Designing a minibinder against CcmA

Binding along exposed β-strands poses a problem of fit: a partner has to meet the backbone's hydrogen-bonding groups while accommodating a mixture of nonpolar and charged side chains. The target here, which presents such a site, is CcmA, a protein involved in cell shape determination in Alphaproteobacteria.

Target sequence: MFKNSESNGADSVNVSVIDDQMRITGTVVSDGDVILAGQLDGQIICNKLTVEDGAILNGSIETGEVVISGTVTGDVVSINAQIEASGHFEGDLKCIGIEVEAGAHVVAKFKKAPAKILKAAAKLETEAD

Starting 63-residue minibinder: GRPRLDYDVLNAEFEFDMKLIGGKATYENIKVSSDEDEEETERQYRLLEQMLQDFAEKYNKNN

A model of the two together, with the target as the first chain:
């Protein structure tokens, strides 16, 4: 029996929160969105990552979209990146597009996005219907 | 608005260093390579350089 779909499909994206009292060493993998307000030493792979002001990430990020308002050191791979005024990033960045707000602190080597990011971005275009 | 770099138009391997410190944007060490001929690779280099120049001007103006 088909489920009635009056609910938005957009409401089906799960959000996980790593609050400011958490410190994680290891790998975080999610099919949904993650909000990091604490500290992560390691890797995070998710749909959208928000690194809040005061949050710390040391390691690597692989996402469709990342928003950096806290401190990130390491490697970022994403389709799009946004670095807010309070954001600090140092390391390597491989993305298709980046926006940076005035005040942001960035010291980075920028490189072409890897093939898997390019393929992911292409799929988003074909799923517009 | 915010300064933005959108690499979607680049069809080559590239890298560059960028520093956004104290409201000032600087970039250096631009490298571009491709399987295409030298003229196309140079065109991609010039495109990237123009994008970086436009980005830096906009970023610096917003500070």
């Amino acid at each position: 029996m088909f489920k009635n779909s009056e609910s938005n499909g957009a409401d089906s994206v799960n959000v996980s929160v790593i609050d400011d009292q958490m410190r994680i060493t290891g790998t975080v993998v999610s099919d949904g969105d993650v909000i990091l307000a604490g500290q992560l030493d390691g890797q995070i792979i998710c749909n959208k990552l928000t690194v809040e002001d005061g949050a710390i990430l040391n390691g690597s990020i692989e996402t469709g979209e990342v928003v950096i308002s806290g401190t990130v050191t390491g490697d970022v791979v994403s389709i799009n990146a946004q670095i807010e005024a309070s954001g600090h990033f140092e390391g390597d960045l491989k993305c298709i597009g980046i926006e940076v707000e005035a005040g942001a602190h960035v010291v980075a080597k920028f490189k072409k996005a890897p093939a898997k990011i390019l393929k992911a971005a292409a799929k988003l275009e074909t799923e517009a219907d | 608005g915010r300064p933005r770099l959108d690499y979607d138009v680049l069809n080559a391997e590239f890298e560059f260093d960028m520093k956004l410190i104290g409201g000032k944007a600087t970039y250096e060490n631009i490298k571009v390579s491709s399987d295409e001929d030298e003229e196309e690779t140079e065109r991609q280099y010039r495109l990237l350089e123009q994008m970086l120049q436009d980005f830096a001007e906009k970023y610096n103006k917003n500070n």

In the starting design, the binder's first strand and the loop after it run along target Ile96 to Val100. Its second strand pairs with target Val106 to Lys112, and its helix rests against target Val100 and Ala102. All structures and binding effects here are model predictions, and experiments might show something different. Each mutant is made from the best design so far and compared with it.

1. What does Y7P do in the loop after the binder's first strand? Prediction: The mutant scores far below the starting design. Binder Tyr7 lies against target Cys95 and Ile96 and makes a backbone hydrogen bond with Ile96, whereas the mutant cannot be placed reliably. Proline lacks both the aromatic ring and a backbone NH, and probably distorts this pairing.

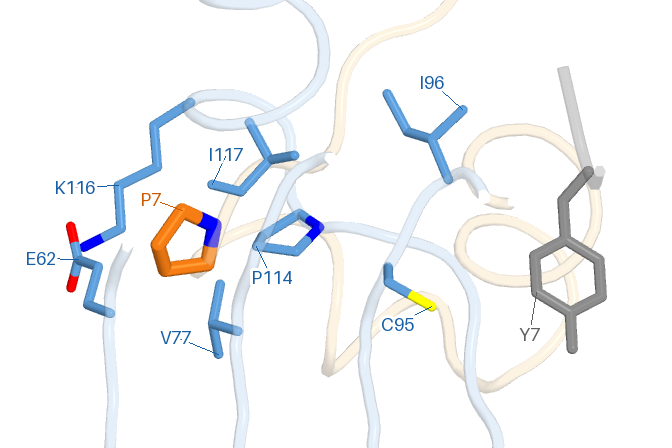
Y7P overlaid on the earlier pose, with the old side chain gray, the new one orange, and target residues, including Cys95 and Ile96, blue. In every panel, a dashed line is a polar contact in that particular model; the description keeps to bonds found in a majority of the models.

2. How does E13I, in the second strand, affect binding? Prediction: The change is predicted to be strongly deleterious. Binder Glu13 only grazes target Lys112, and the mutant has no dependable pose, so the contacts do not explain an effect this large. A negative charge near that lysine may matter.

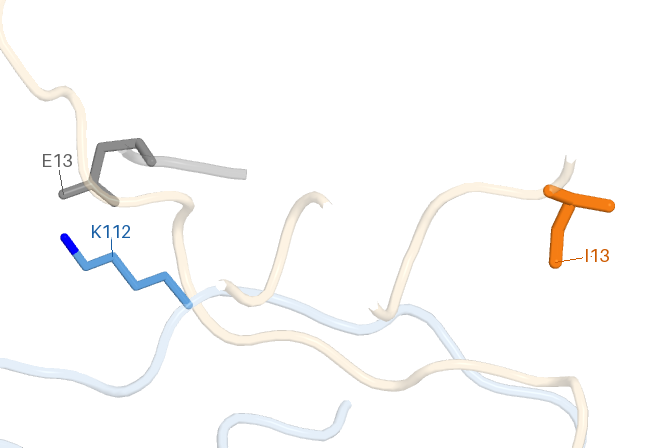
E13I overlaid on the earlier pose, beside target Lys112.

3. What follows from F14W, which enlarges a ring on the second strand? Prediction: Predicted affinity is about the same, and the change is not kept. Like binder Phe14, tryptophan contacts target Lys111 and Lys112 and pairs with the Lys112 backbone. It also reaches target Phe110, while the backbone of binder Ala12 gains a hydrogen bond to Lys112. The larger ring seems to fit without adding a net benefit.

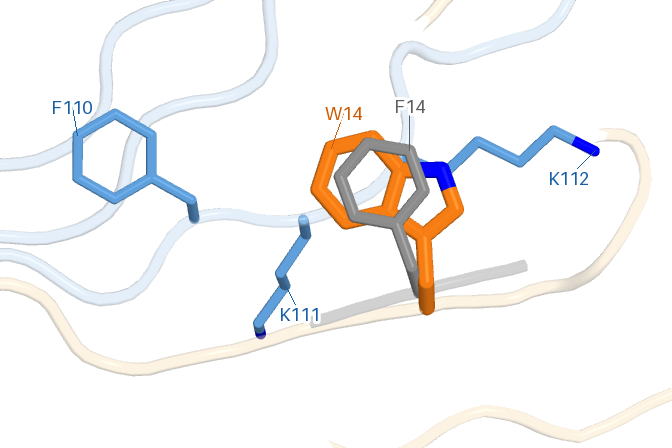
F14W with target Phe110, Lys111 and Lys112.

4. What happens when E15R reverses a charge on the second strand? Prediction: This is predicted to weaken binding greatly. Binder Glu15 forms a salt bridge with target Lys109 and rests against Lys111. No reliable complex emerges with arginine, plausibly because it brings a positive charge up to these lysines.

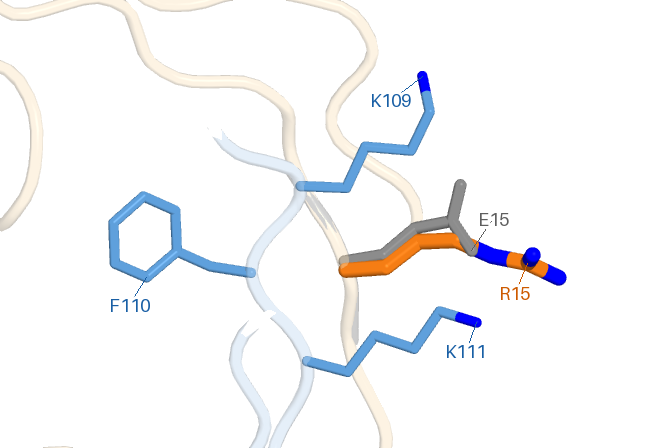
E15R with target Lys109, Phe110 and Lys111.

5. How does E15R fare together with K19F? Prediction: The pair scores far below the starting design. The salt bridge from binder Glu15 to target Lys109 is again removed, and binder Lys19, which lies on target Val107, becomes aromatic. The resulting pose is uncertain. Since E15R alone is computed to be very unfavorable, this says little about K19F except that it offers no rescue.

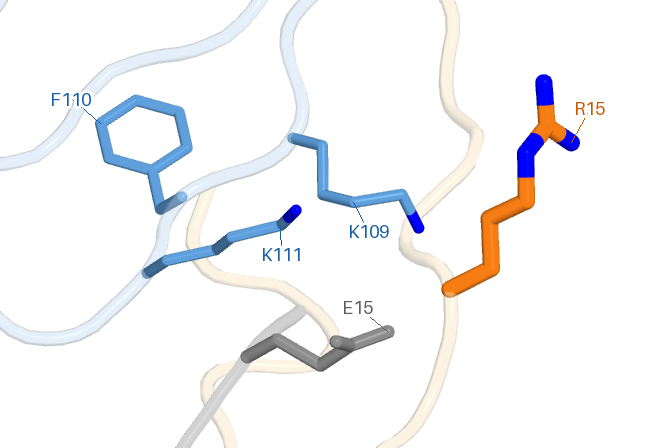
E15R from the double mutant, overlaid on the earlier pose near target Lys109, Phe110 and Lys111.

6. What is the effect of L5Y in the first strand? Prediction: Predicted affinity is lower. Binder Tyr5 keeps the backbone hydrogen bond with target Ile98 but loses leucine's packing against it. Binder Tyr7 also trades its packing on target Cys95 and Ile96 for Phe110, while binder Asp8 settles against Ile96. The bulkier ring appears to disturb the local nonpolar fit.

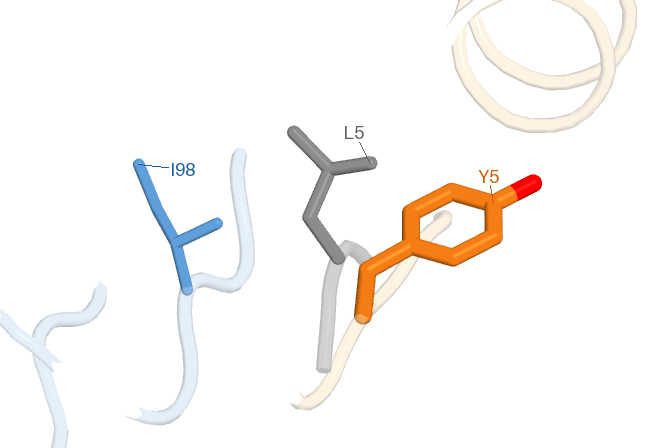
L5Y beside target Ile98.

7. What comes of changing both strands with L5S and M18W? Prediction: The combination is computed to be highly unfavorable. Binder Leu5 covers target Ile98, while binder Met18 pairs with the backbone of target Ala108 and touches Phe110. The mutant finds no convincing placement. Serine may leave a gap and tryptophan may crowd its neighbors, but their effects cannot be separated.

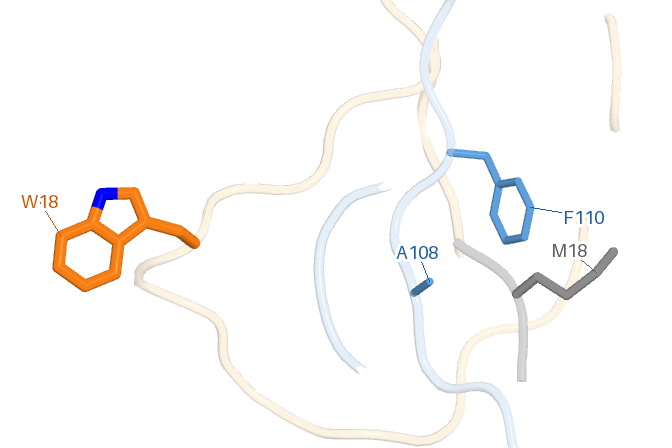
M18W overlaid on the earlier pose, with target Ala108 and Phe110.

8. What does N62W do at the end of the helix? Prediction: It is predicted to be neutral and is not retained. Binder Asn62 only brushes target Ala102, whereas tryptophan sits against it. Binder Asp8 also ceases to lie near the like-charged target Glu125. Extra contact at this rim of the interface apparently adds little.

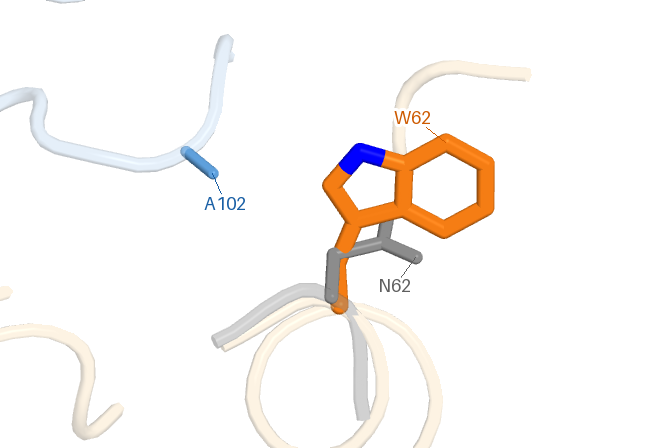
N62W beside target Ala102.

9. How do D8L in the loop and F16D in the second strand act together? Prediction: Predicted affinity is much lower. Replacing binder Asp8 removes a like charge near target Glu125, but replacing binder Phe16 puts a carboxylate where a ring lay on target Phe110. The mutant's pose is unresolved. Charge beside that nonpolar ring is a likely cause, though neither change is tested alone.

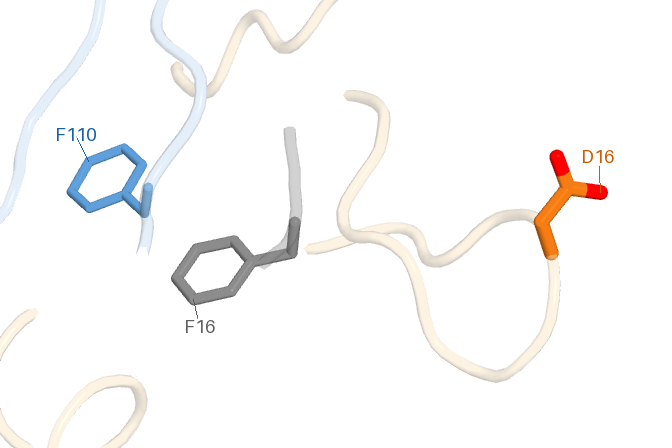
F16D overlaid on the earlier pose, beside target Phe110.

10. How does the second strand respond to D17W? Prediction: The mutant scores far below the starting design. Binder Asp17 forms a salt bridge with target Lys109, which tryptophan cannot make, and no trustworthy complex is obtained. The lost charge, the added bulk or both could be responsible.

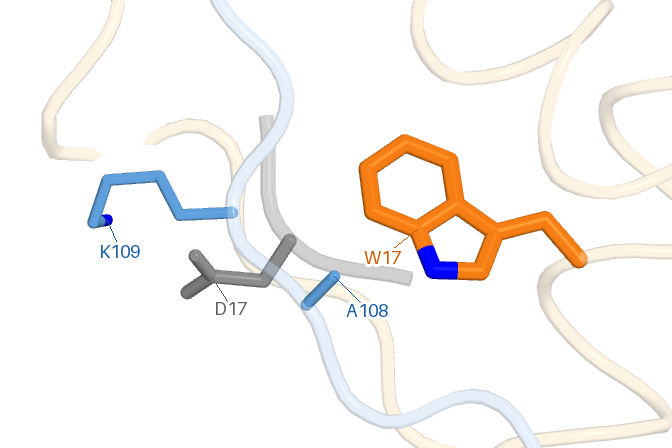
D17W overlaid on the earlier pose, with target Ala108 and Lys109.

11. What happens when R2L, in the first strand, accompanies E15R? Prediction: Together they are predicted to be severely deleterious. Binder Arg2 forms salt bridges with target Glu84, Glu99 and Glu101, and binder Glu15 with target Lys109. Neither replacement can supply these, and the binder's placement becomes uncertain. E15R could account for the result alone, so the cost of R2L is unknown.

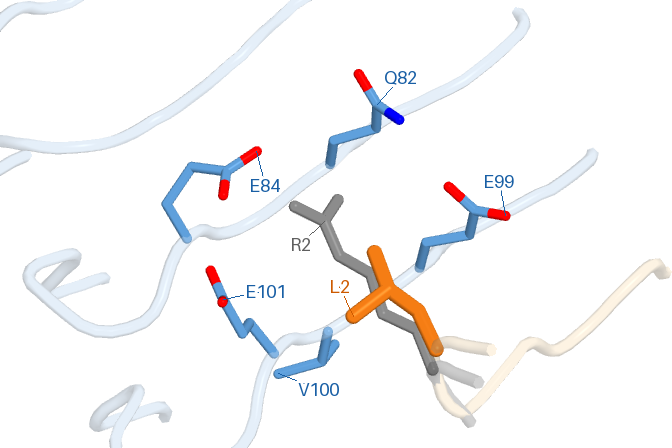
R2L with target residues including Glu84, Glu99 and Glu101.

12. What do F14D and D17E do to the second strand? Prediction: They are predicted to weaken binding sharply. The ring of binder Phe14, which lies along target Lys111 and Lys112, is removed, and binder Asp17, the partner of target Lys109, is lengthened. No clear pose results. Because D17E preserves charge, losing the ring seems the likelier cause, but this is not isolated.

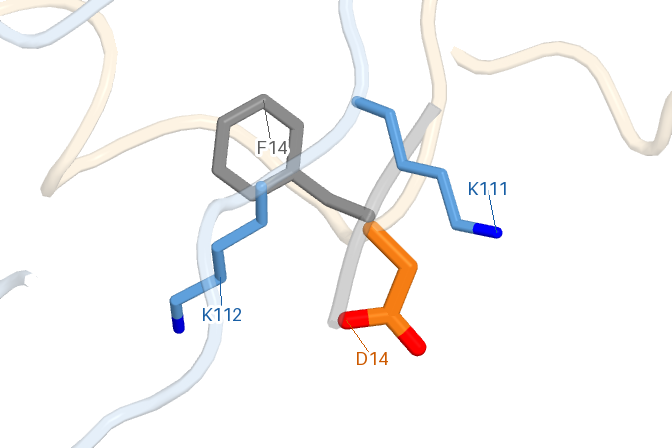
F14D with target Lys111 and Lys112.

13. What is the effect of P3Y in the first strand? Prediction: The mutant scores far above the starting design and becomes the best design so far. Binder Tyr3 keeps proline's backbone hydrogen bond with target Val100, and binder Gly1 gains one with target Ala102. Meanwhile, binder Arg4 loses its salt bridge and packing with target Glu99, and binder Asn63 leaves Ala102. The tyrosine ring gains no packing on the target, so the benefit may come from removing proline, which restores a backbone NH and could let the strand pair further.

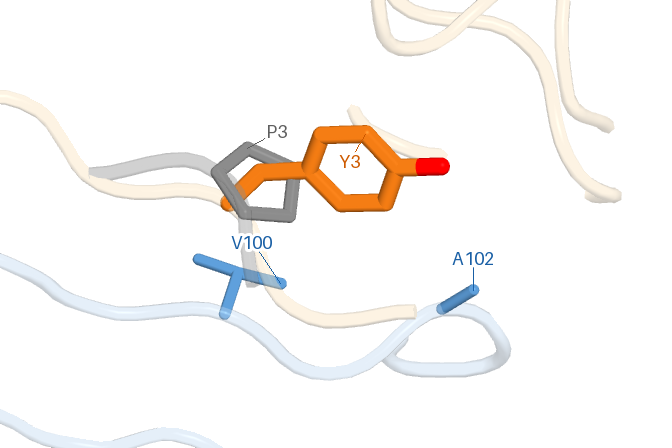
P3Y with target Val100 and Ala102.

14. With P3Y in place, how do F16V and D37S fare? Prediction: Predicted affinity is higher, and both are carried forward. Binder Val16 keeps the backbone hydrogen bond with target Phe110 but loses phenylalanine's packing there, and binder Tyr7 loses contact with target Cys95. Binder position 37, in a loop, has no lasting target contact before or after. The contacts do not explain the gain; valine's preference for strands may help, but either change could be responsible.

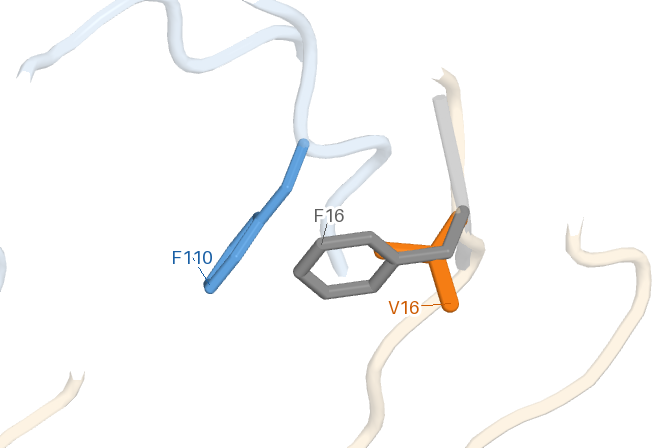
F16V beside target Phe110.

15. What does shortening an acid with E13D do? Prediction: The mutant scores level with the best design so far, so glutamate stays. In this background binder Glu13 forms a salt bridge with target Lys112, and aspartate does too. Taken with E13I, this suggests that charge matters more than length here.

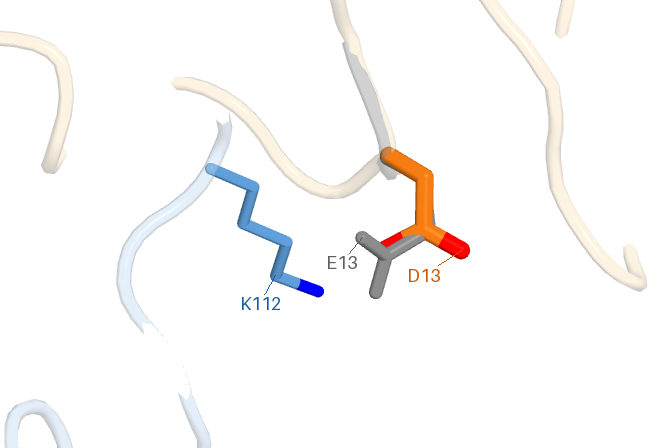
E13D beside target Lys112.

16. How does V16E affect the second strand? Prediction: The change is computed to be very unfavorable. Binder Val16 pairs with the backbone of target Phe110, while the glutamate mutant cannot be positioned with confidence. As with the mutant containing F16D, an acid seems poorly suited to these nonpolar surroundings.

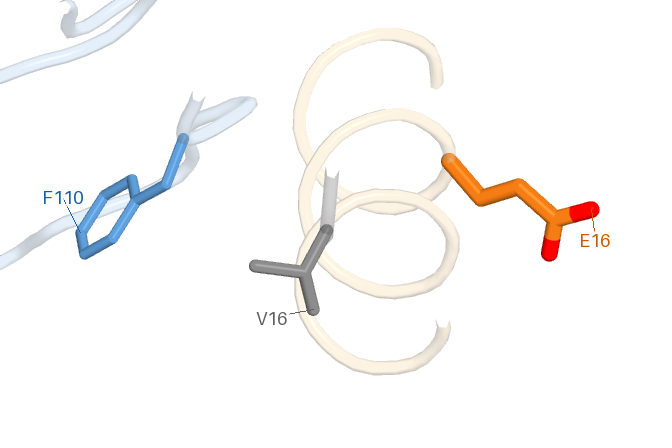
V16E overlaid on the earlier pose, beside target Phe110.

17. What results when F14Y adds a hydroxyl on the second strand and Y59F removes one from the helix? Prediction: The pair scores below the best design so far. Binder Tyr14 keeps its contacts with target Lys111 and Lys112 but loses Phe110, which Phe14 reaches in this background. Binder Phe59 only skims target Val100 and Ala102, whereas Tyr59 sits against Ala102. Binder Leu5 also shifts from target Ile98 to Phe110. Looser packing at either changed position could explain the decline.

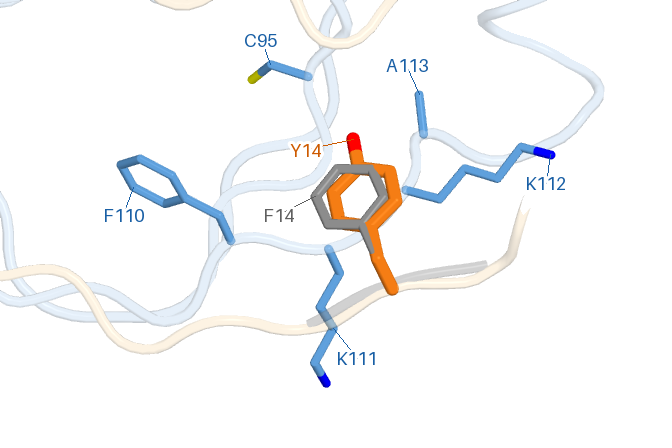
F14Y with target residues including Phe110, Lys111 and Lys112.

18. What does R2K do in the first strand? Prediction: It is predicted to be neutral, and arginine stays. Binder Lys2 keeps the salt bridge with target Glu84 and still lies against Glu99 and Glu101, though without arginine's salt bridges to them. Binder Glu15 gains packing on target Lys109. Either long, positive side chain seems adequate for the acidic patch.

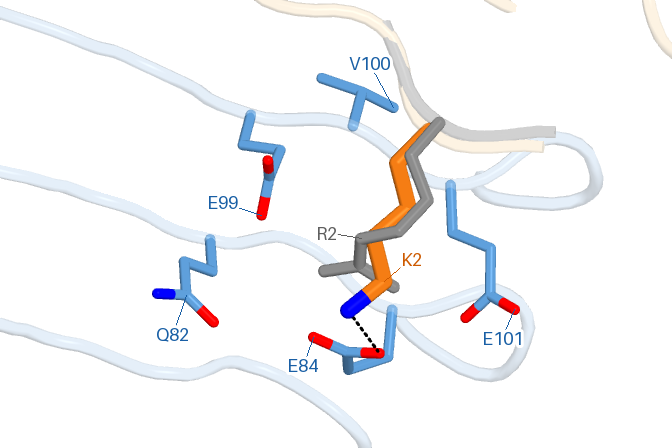
R2K with target residues including Glu84, Glu99 and Glu101.

19. What follows when Y7F removes a hydroxyl in the loop? Prediction: The change is predicted to strengthen binding and is kept. Like tyrosine, binder Phe7 pairs with the backbone of target Ile96 and nestles against Ile96 and Phe110. These unchanged contacts do not explain the gain, though a ring without a hydroxyl may be easier to bury.

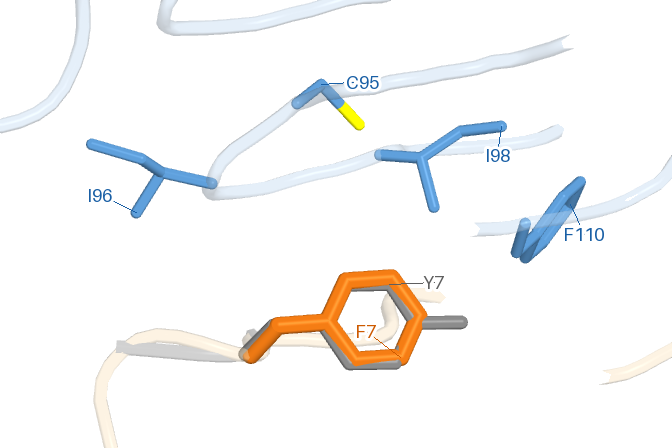
Y7F with target Cys95, Ile96, Ile98 and Phe110.

The best design overall carries P3Y, Y7F, F16V and D37S. Its predicted affinity is far higher than that of the starting design, and its interface is modelled with confidence.

Final sequence: GRYRLDFDVLNAEFEVDMKLIGGKATYENIKVSSDESEEETERQYRLLEQMLQDFAEKYNKNN

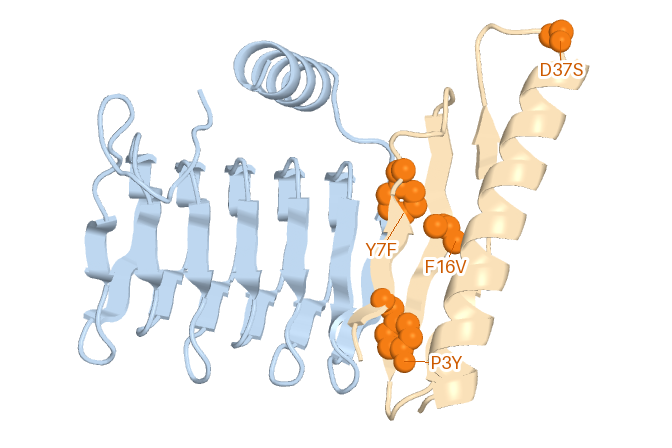
The whole final complex, with the target pale blue, the binder pale orange, and side chains that differ from the start as orange spheres.

Against this target, the predictions favor backbone pairing along both binder strands. Binder Gly1, Tyr3, Leu5 and Phe7 pair with target Ala102, Val100, Ile98 and Ile96, while binder Val16, Met18 and Leu20 pair with target Phe110, Ala108 and Val106. Nonpolar side chains complete the fit: binder Leu5, Phe7, Phe14 and Met18 gather around target Phe110, binder Leu20 covers target Val100 and Val106, and binder Tyr59 rests on target Ala102. On the binder, leucine is favored over tyrosine at position 5 and phenylalanine over tyrosine at 7, while 14 accepts phenylalanine or tryptophan and 16 accepts valine or phenylalanine.

The predictions also favor complementary charges, with acids at binder positions 13, 15 and 17 facing target Lys112 and Lys109, and either arginine or lysine at binder position 2 facing the acidic patch around target Glu84. They argue against proline at binder positions 3 and 7, an acid at 16, a positive charge at 15, and bulky nonpolar replacements for the acids at 13 and 17.